# A helical minibinder against a DUF1573 protein

The target is a DUF1573 domain-containing protein from Bacteroidota.

Target sequence: MKRIVIAAILMMGLFTLQAQDKATDNQEAAKKNGPEIKFKTTSHDYGEIYLHGDGTYKFEFTNEGNEPLILSKPRSSCGCTVPSWPKEPILPGESSEIKVTYNTHKAGSFNKSVTVYSNSKTVILRIKGKVIPKPEEALPEKPTSMGSAPLNDKK

Starting binder: GSSSSSSGGLSEDDRAMVAFMREFGRKYSAQFMQELPAASPEGQAQLRRQYAERFQKALEEFKAKRAAS

The predicted pose of the binder on its target:
Amino acid sequence: MKRIVIAAILMMGLFTLQAQDKATDNQEAAKKNGPEIKFKTTSHDYGEIYLHGDGTYKFEFTNEGNEPLILSKPRSSCGCTVPSWPKEPILPGESSEIKVTYNTHKAGSFNKSVTVYSNSKTVILRIKGKVIPKPEEALPEKPTSMGSAPLNDKK
Amino acid sequence: GSSSSSSGGLSEDDRAMVAFMREFGRKYSAQFMQELPAASPEGQAQLRRQYAERFQKALEEFKAKRAAS
């Protein structure tokens, strides 16, 4: 472990990395993995979705470490993307999900990110897609006249 | 004005947040994992909620300290 110490003696500036490794690097051997967040996928393409449609997707993940995983509120790249996350710790071996809801009130293509913070590592989730207007269709379900007769609808 | 949006992609605030969360885990995870198996299923649910509440309180304090600067 003292290789960096020698470098610090020779090049005091380079030993600045020691500050990070000295962050109890060594206890890592006993609690080696700690929490370990692992997502099944970190990217989702909605394809095309209608205005005011459901822009929700759930990013599944597992704690593959040996300590509880805790998340804080994820940060999204814009207010149009609202994340929902589990507040309780995820135990080793358990799975959970981050629900991301894109606001589909504005038409157009989008490509947004959500940063997931945890006591493991930071993960960037990405969503993309295109919000399209619903086709405005004149449904015959509400005729304004009484045209249900099979013959010509003369009044 | 910073000339390096460094290739790491994380802000100083993001790095501080991650450091805070790791420190929180180091303080409380061992005790939580020791208490959890000894509890009933209802007790385990309560322990999970208590851990989450402790985290939120600590997080709010962390944020308040950074905002006070």

All structures and outcomes here are computed predictions, and experiments might show something different.

The 69-residue binder lies against target loops and nearby strands. On its second helix, Asp14, Met17 and Met21 gather around target Tyr117, while Ser29, Phe32, Met33 and Leu36 cover target Pro68, Pro89, Leu91 and Pro92. Its third helix sets Tyr51 and Phe55 against target Ile70. Each variant is compared with its parent, the best design so far.

## Tyr51Phe and Lys63Gln

Phenylalanine in place of Tyr51, with glutamine in place of Lys63, is predicted to be neutral and is not kept. Either ring at 51 meets target Ile70 and Pro89, suggesting that the hydroxyl is dispensable. Position 63 makes no lasting contact.

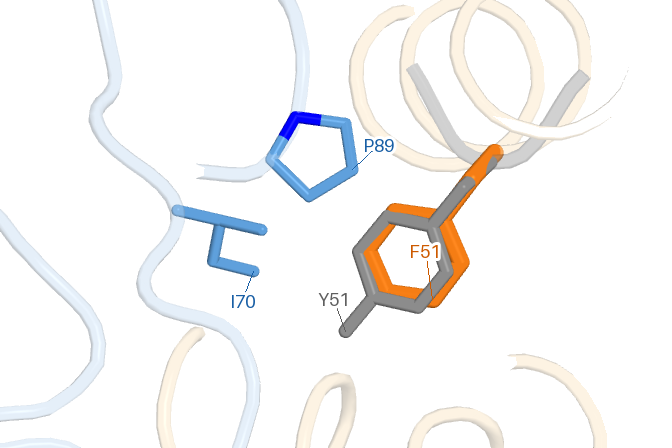
Tyr51Phe beside target Ile70 and Pro89, with the old side chain gray, the new orange and target residues blue. Only one of the repeated predictions is pictured each time, with dashes for its possible hydrogen bonds; the description keeps to bonds found in a majority of the models.

## Met21Asn and Phe55Ser

With asparagine in place of Met21 and serine in place of Phe55, predicted affinity decreases sharply. Both original side chains cover target Ile70, Leu71 and Ser72, and Met21 also reaches target residues 117–119. The variant has no reliable pose, probably because small polar groups cannot replace that nonpolar surface.

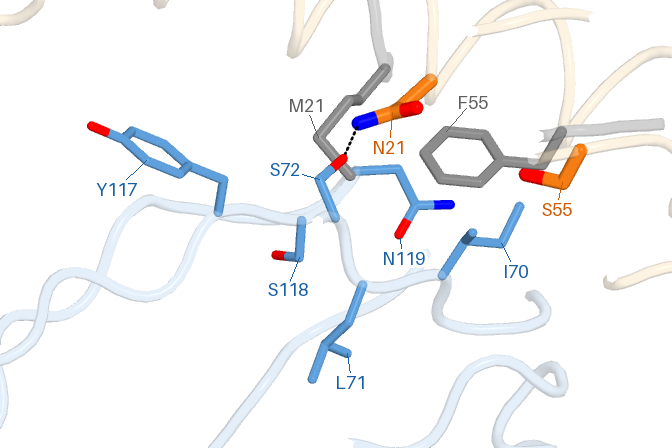
Met21Asn and Phe55Ser near target Ile70, Leu71, Ser72 and Tyr117.

## Arg48Lys and Leu59Met

Lysine in place of Arg48 and methionine in place of Leu59 leave the ranking about level, so the parent stays. On the third helix, lysine preserves the positive charge, the salt bridge to target Glu94 and the packing against Glu88, Pro89 and Leu91. Either residue at 59 only grazes target Ser72.

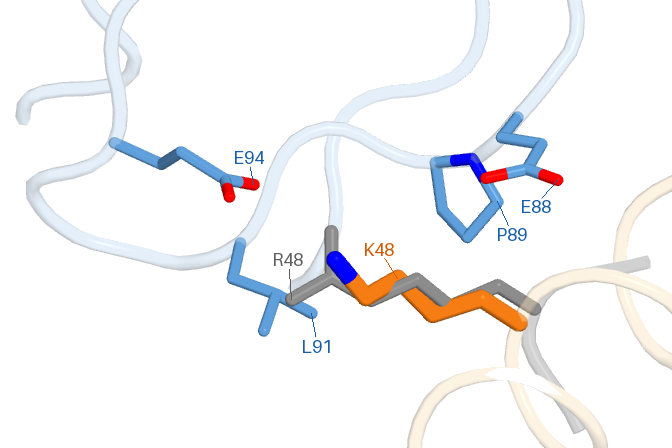
Arg48Lys among target Glu88, Pro89, Leu91 and Glu94.

## Asp14Glu and Met21Gln

The variant with glutamate in place of Asp14 and glutamine in place of Met21 underperforms in silico. The longer acid loses a salt bridge to target Arg75 and a hydrogen bond to Tyr117. Gln21 gains hydrogen bonds to target Ser72 and the Ser118 backbone, but leaves Ile70, Leu71 and Tyr117, apparently a poor exchange.

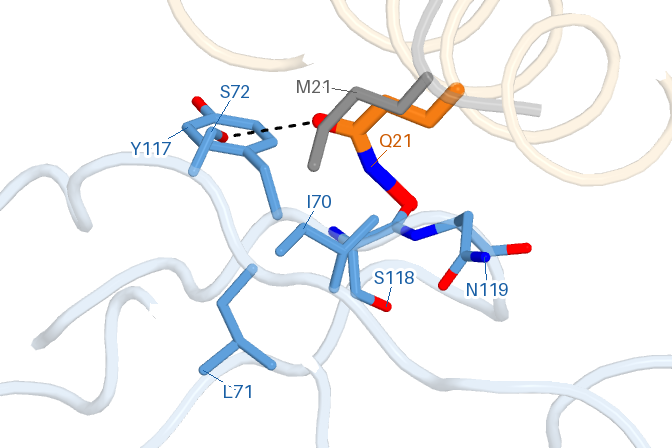
Met21Gln near target Ser72, Tyr117 and Ser118.

## Asp14Glu and Met21Ile

Glutamate in place of Asp14, now with isoleucine in place of Met21, ranks far worse. No dependable pose emerges. Although nonpolar, the shorter, branched isoleucine may not fit between target Leu71 and Tyr117 as flexible methionine does; Glu14 may also contribute.

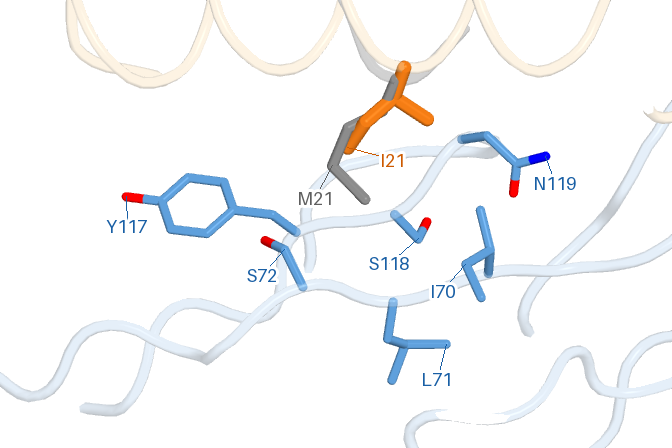
Met21Ile overlaid on the parent's pose, near target Leu71 and Tyr117.

## Ser6Ala and Tyr51Phe

Alanine in place of Ser6, with phenylalanine in place of Tyr51, ranks better and gives the new parent. Phe51 still meets target Ile70 and Pro89, and position 6 has no stable contact, so contacts do not explain the gain. Since Phe51 appeared earlier in a neutral pair, alanine may be helping, perhaps by stabilizing the first helix.

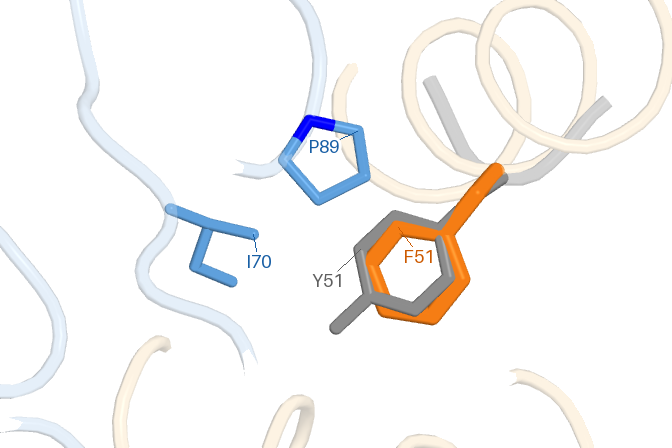
Tyr51Phe beside target Ile70 and Pro89, with the old binder overlaid on the new pose.

## Asp14Glu and Met21Ile, revisited

On this parent, glutamate in place of Asp14 and isoleucine in place of Met21 are again predicted to be strongly deleterious. The binder cannot be placed with confidence, so Ala6 and Phe51 apparently cannot offset disruption around target Tyr117.

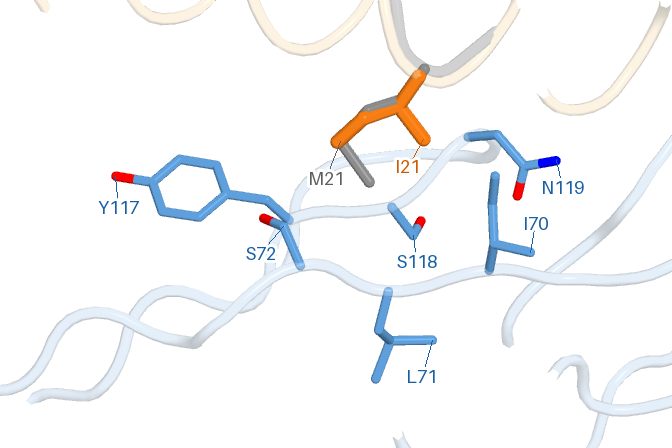
Met21Ile overlaid on the parent's pose, near target Ser72, Tyr117 and Asn119.

## Phe51Tyr and Phe55Ser

Predicted affinity decreases greatly with tyrosine in place of Phe51 and serine in place of Phe55. Tyr51 keeps the existing contacts, but Ser55 scarcely reaches target Ile70. Losing the ring at 55 is the likelier cause, even though binder Met21 regains contact with that isoleucine.

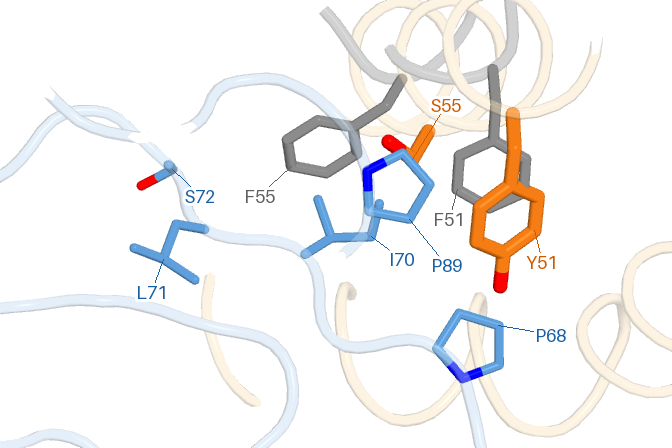
Phe51Tyr and Phe55Ser near target Ile70 and Pro89.

## Ser29Arg and Arg48Val

Arginine in place of Ser29, with valine in place of Arg48, ranks far worse. The pose becomes uncertain. Valine cannot form the salt bridge to target Glu94, and arginine may crowd target Pro68, but the two effects are not separated.

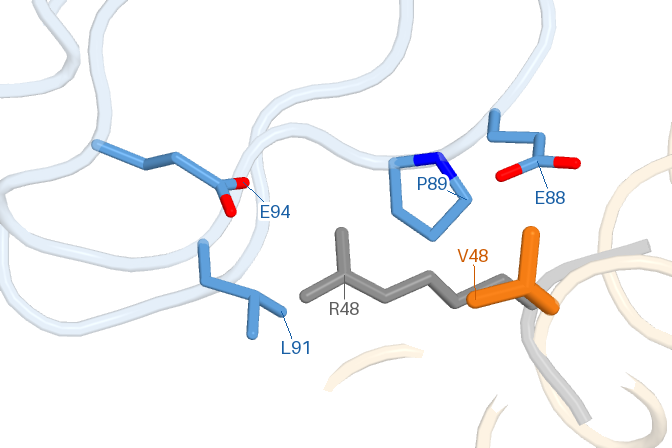
Arg48Val overlaid on the parent's pose, near target Glu88, Pro89, Leu91 and Glu94.

## Arg22His and Ser29Phe

With histidine in place of Arg22 and phenylalanine in place of Ser29, the design underperforms in silico. His22 adds hydrogen bonds to the target backbone at Asn119 and Ser120, and Phe29 extends from target Pro68 to Ile70 and Pro89. However, binder Phe32 loses target Pro68 and binder Met33 loses target Pro92, suggesting that the new ring displaces its neighbors.

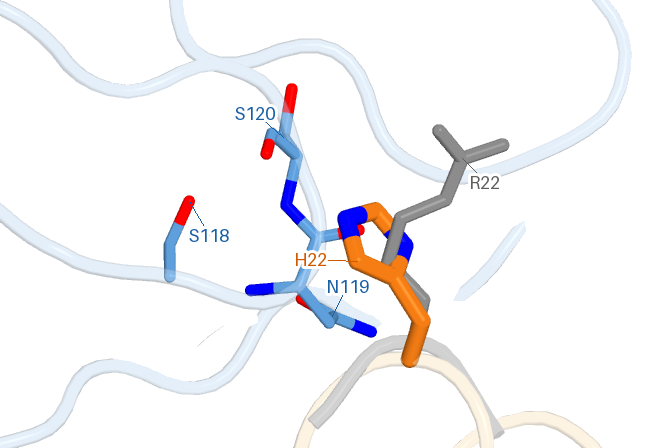
Arg22His beside target Ser118, Asn119 and Ser120.

## Asp14Phe and Ala45Arg

Phenylalanine in place of Asp14, with arginine in place of Ala45, is predicted to be highly deleterious. No convincing pose results. The bulky ring cannot reproduce aspartate's polar bonds to target Arg75 and Tyr117, and may not fit. Ala45 has no steady contact, though replacing it could also matter.

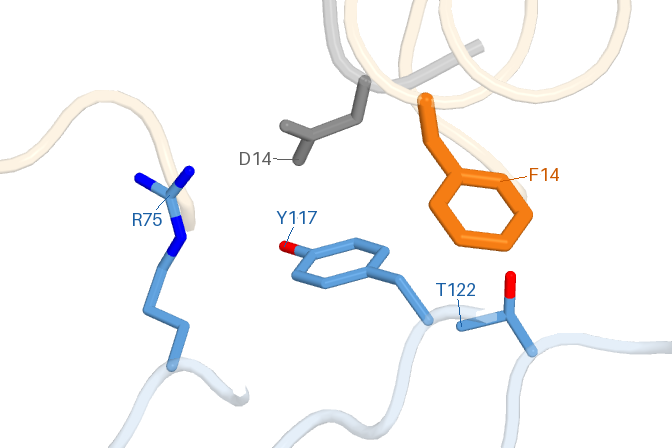
Asp14Phe overlaid on the parent's pose, near target Arg75, Tyr117 and Thr122.

## Asp14Val and Val18Leu

Valine in place of Asp14 and leucine in place of Val18 rank about even with the parent and are not adopted. Val14 still touches target Tyr117 but loses both polar bonds, and binder Leu10 leaves target Thr122. Leu18 rests against the tyrosine that Val18 only brushed, so added packing may compensate.

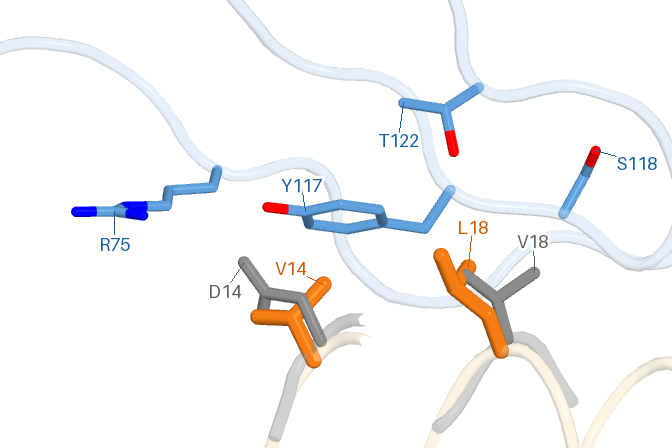
Asp14Val and Val18Leu near target Arg75, Tyr117 and Thr122.

## Phe32Asp and Arg49Asp

With aspartate in place of both Phe32 and Arg49, predicted affinity decreases steeply. The binder has no well-defined pose. A charge probably suits target Pro68, Pro89 and Leu91 much less than the ring that covered them, and Asp49 may repel target Glu88, which Arg49 only skims.

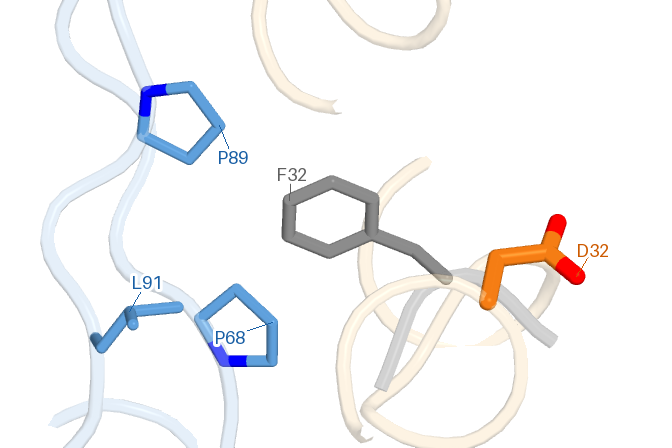
Phe32Asp beside target Pro68, Pro89 and Leu91.

## Met17Ser and Arg49Met

The design ranks worse with serine in place of Met17 and methionine in place of Arg49. Ser17 loses target Tyr117, while position 49 remains marginal, which points to lost packing at 17. Contact with target Leu71 also passes from binder Met21 to Phe55.

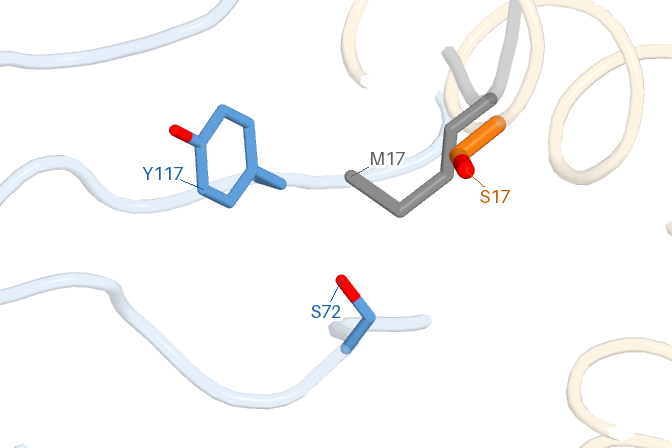
Met17Ser near target Ser72 and Tyr117.

## Met17Ile and Arg22Ala

Isoleucine in place of Met17, with alanine in place of Arg22, is predicted to be deleterious. Ile17 also fails to hold target Tyr117, and Ala22 hardly reaches target Asn119, where arginine rested. Side-chain length may matter at both positions.

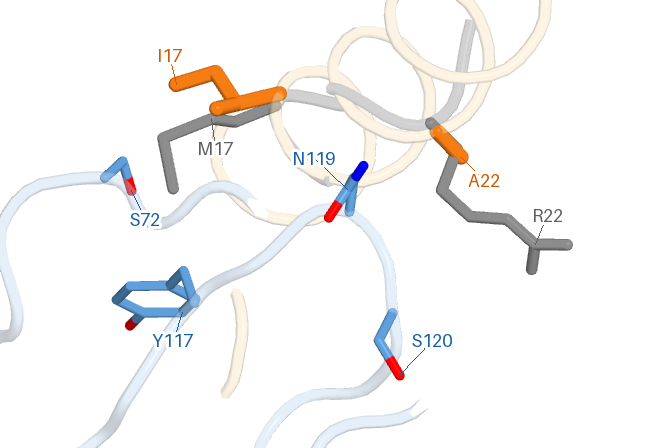
Met17Ile and Arg22Ala near target Tyr117 and Asn119.

## Ser7Glu and Tyr28Asn

With glutamate in place of Ser7 and asparagine in place of Tyr28, the variant outperforms the parent in silico, and both changes carry forward. These positions, on the first and second helices, make no steady target contact before or after, leaving the gain unexplained.

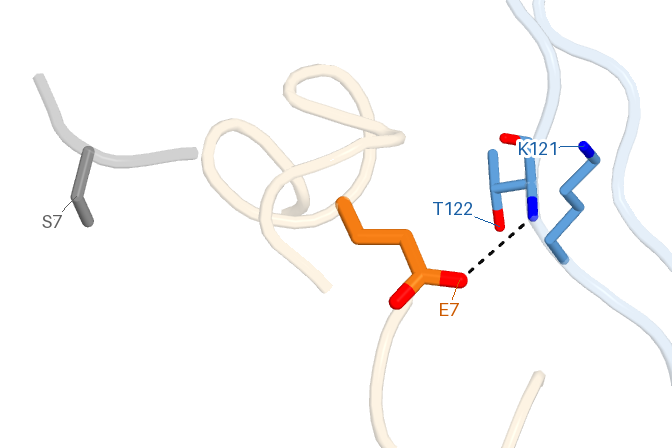
Ser7Glu with target Lys121 and Thr122, the old binder overlaid on the new pose.

## Leu10His and Phe32Ile

Histidine in place of Leu10 and isoleucine in place of Phe32 together decrease predicted affinity. In the binder's loop, His10 gives up target Thr122 and merely brushes Arg75. Ile32 loses target Leu91 and only grazes Pro68 and Pro89, suggesting that it cannot span the patch as a ring does.

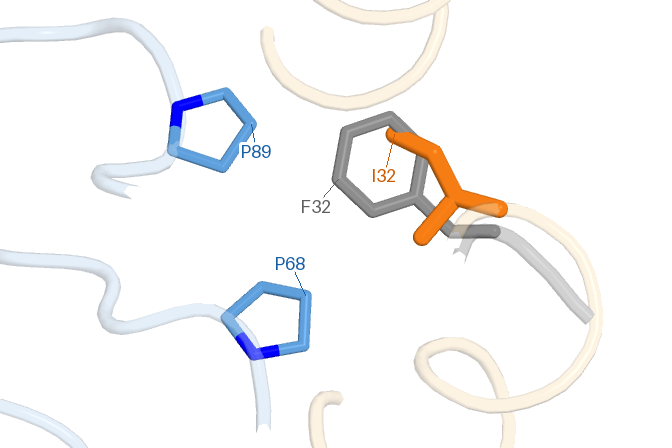
Phe32Ile near target Pro68 and Pro89, the old binder overlaid on the new pose.

## Phe51Val and Phe55Val

Valine in place of both Phe51 and Phe55 ranks worse. Position 51 loses target Ile70, position 55 loses target Leu71, and binder Arg48 leaves target Pro89. Binder Met21, Ala52 and Leu59 pick up target Ile70, Lys87 and Ser72 respectively, apparently too little to replace the rings.

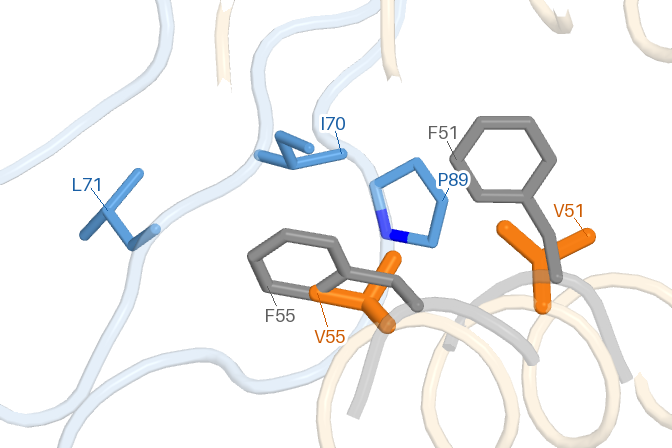
Phe51Val and Phe55Val beside target Ile70, Leu71 and Pro89.

## The resulting design

The best design carries Ala6, Glu7, Asn28 and Phe51, and ranks far better than the start. Its confidently predicted interface largely preserves the original, with binder Ala6 now touching target Ile124 and binder Ser29 reaching target Glu67.

Final binder: GSSSSAEGGLSEDDRAMVAFMREFGRKNSAQFMQELPAASPEGQAQLRRQFAERFQKALEEFKAKRAAS

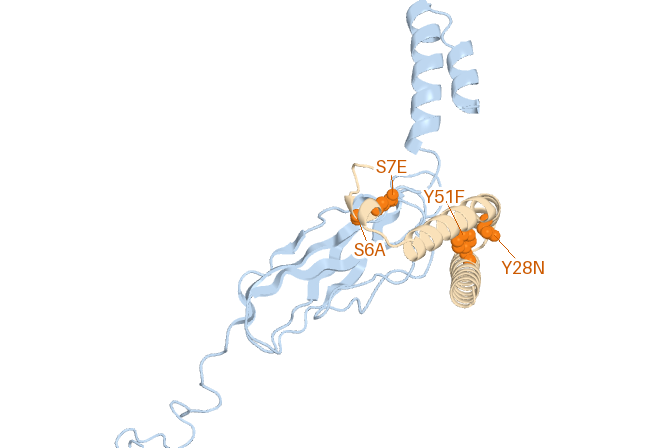
The final complex, with the target pale blue, the binder pale orange and changed side chains as orange spheres.

## What this target wants

The predictions favor broad nonpolar coverage: flexible methionines at binder positions 17 and 21 against target Tyr117, phenylalanine at 32 across the proline-rich patch, and aromatic rings at 51 and 55 over target Ile70. They also favor a long cation at 48, arginine or lysine, facing target Glu94. Aspartate at 14 suits target Arg75 and Tyr117, although valine is tolerated alongside binder Leu18.

The predictions argue against small, branched or polar replacements for those methionines and rings, glutamate or phenylalanine at 14, and bulk at 29. Because the changes come in pairs, each single-position preference remains an inference.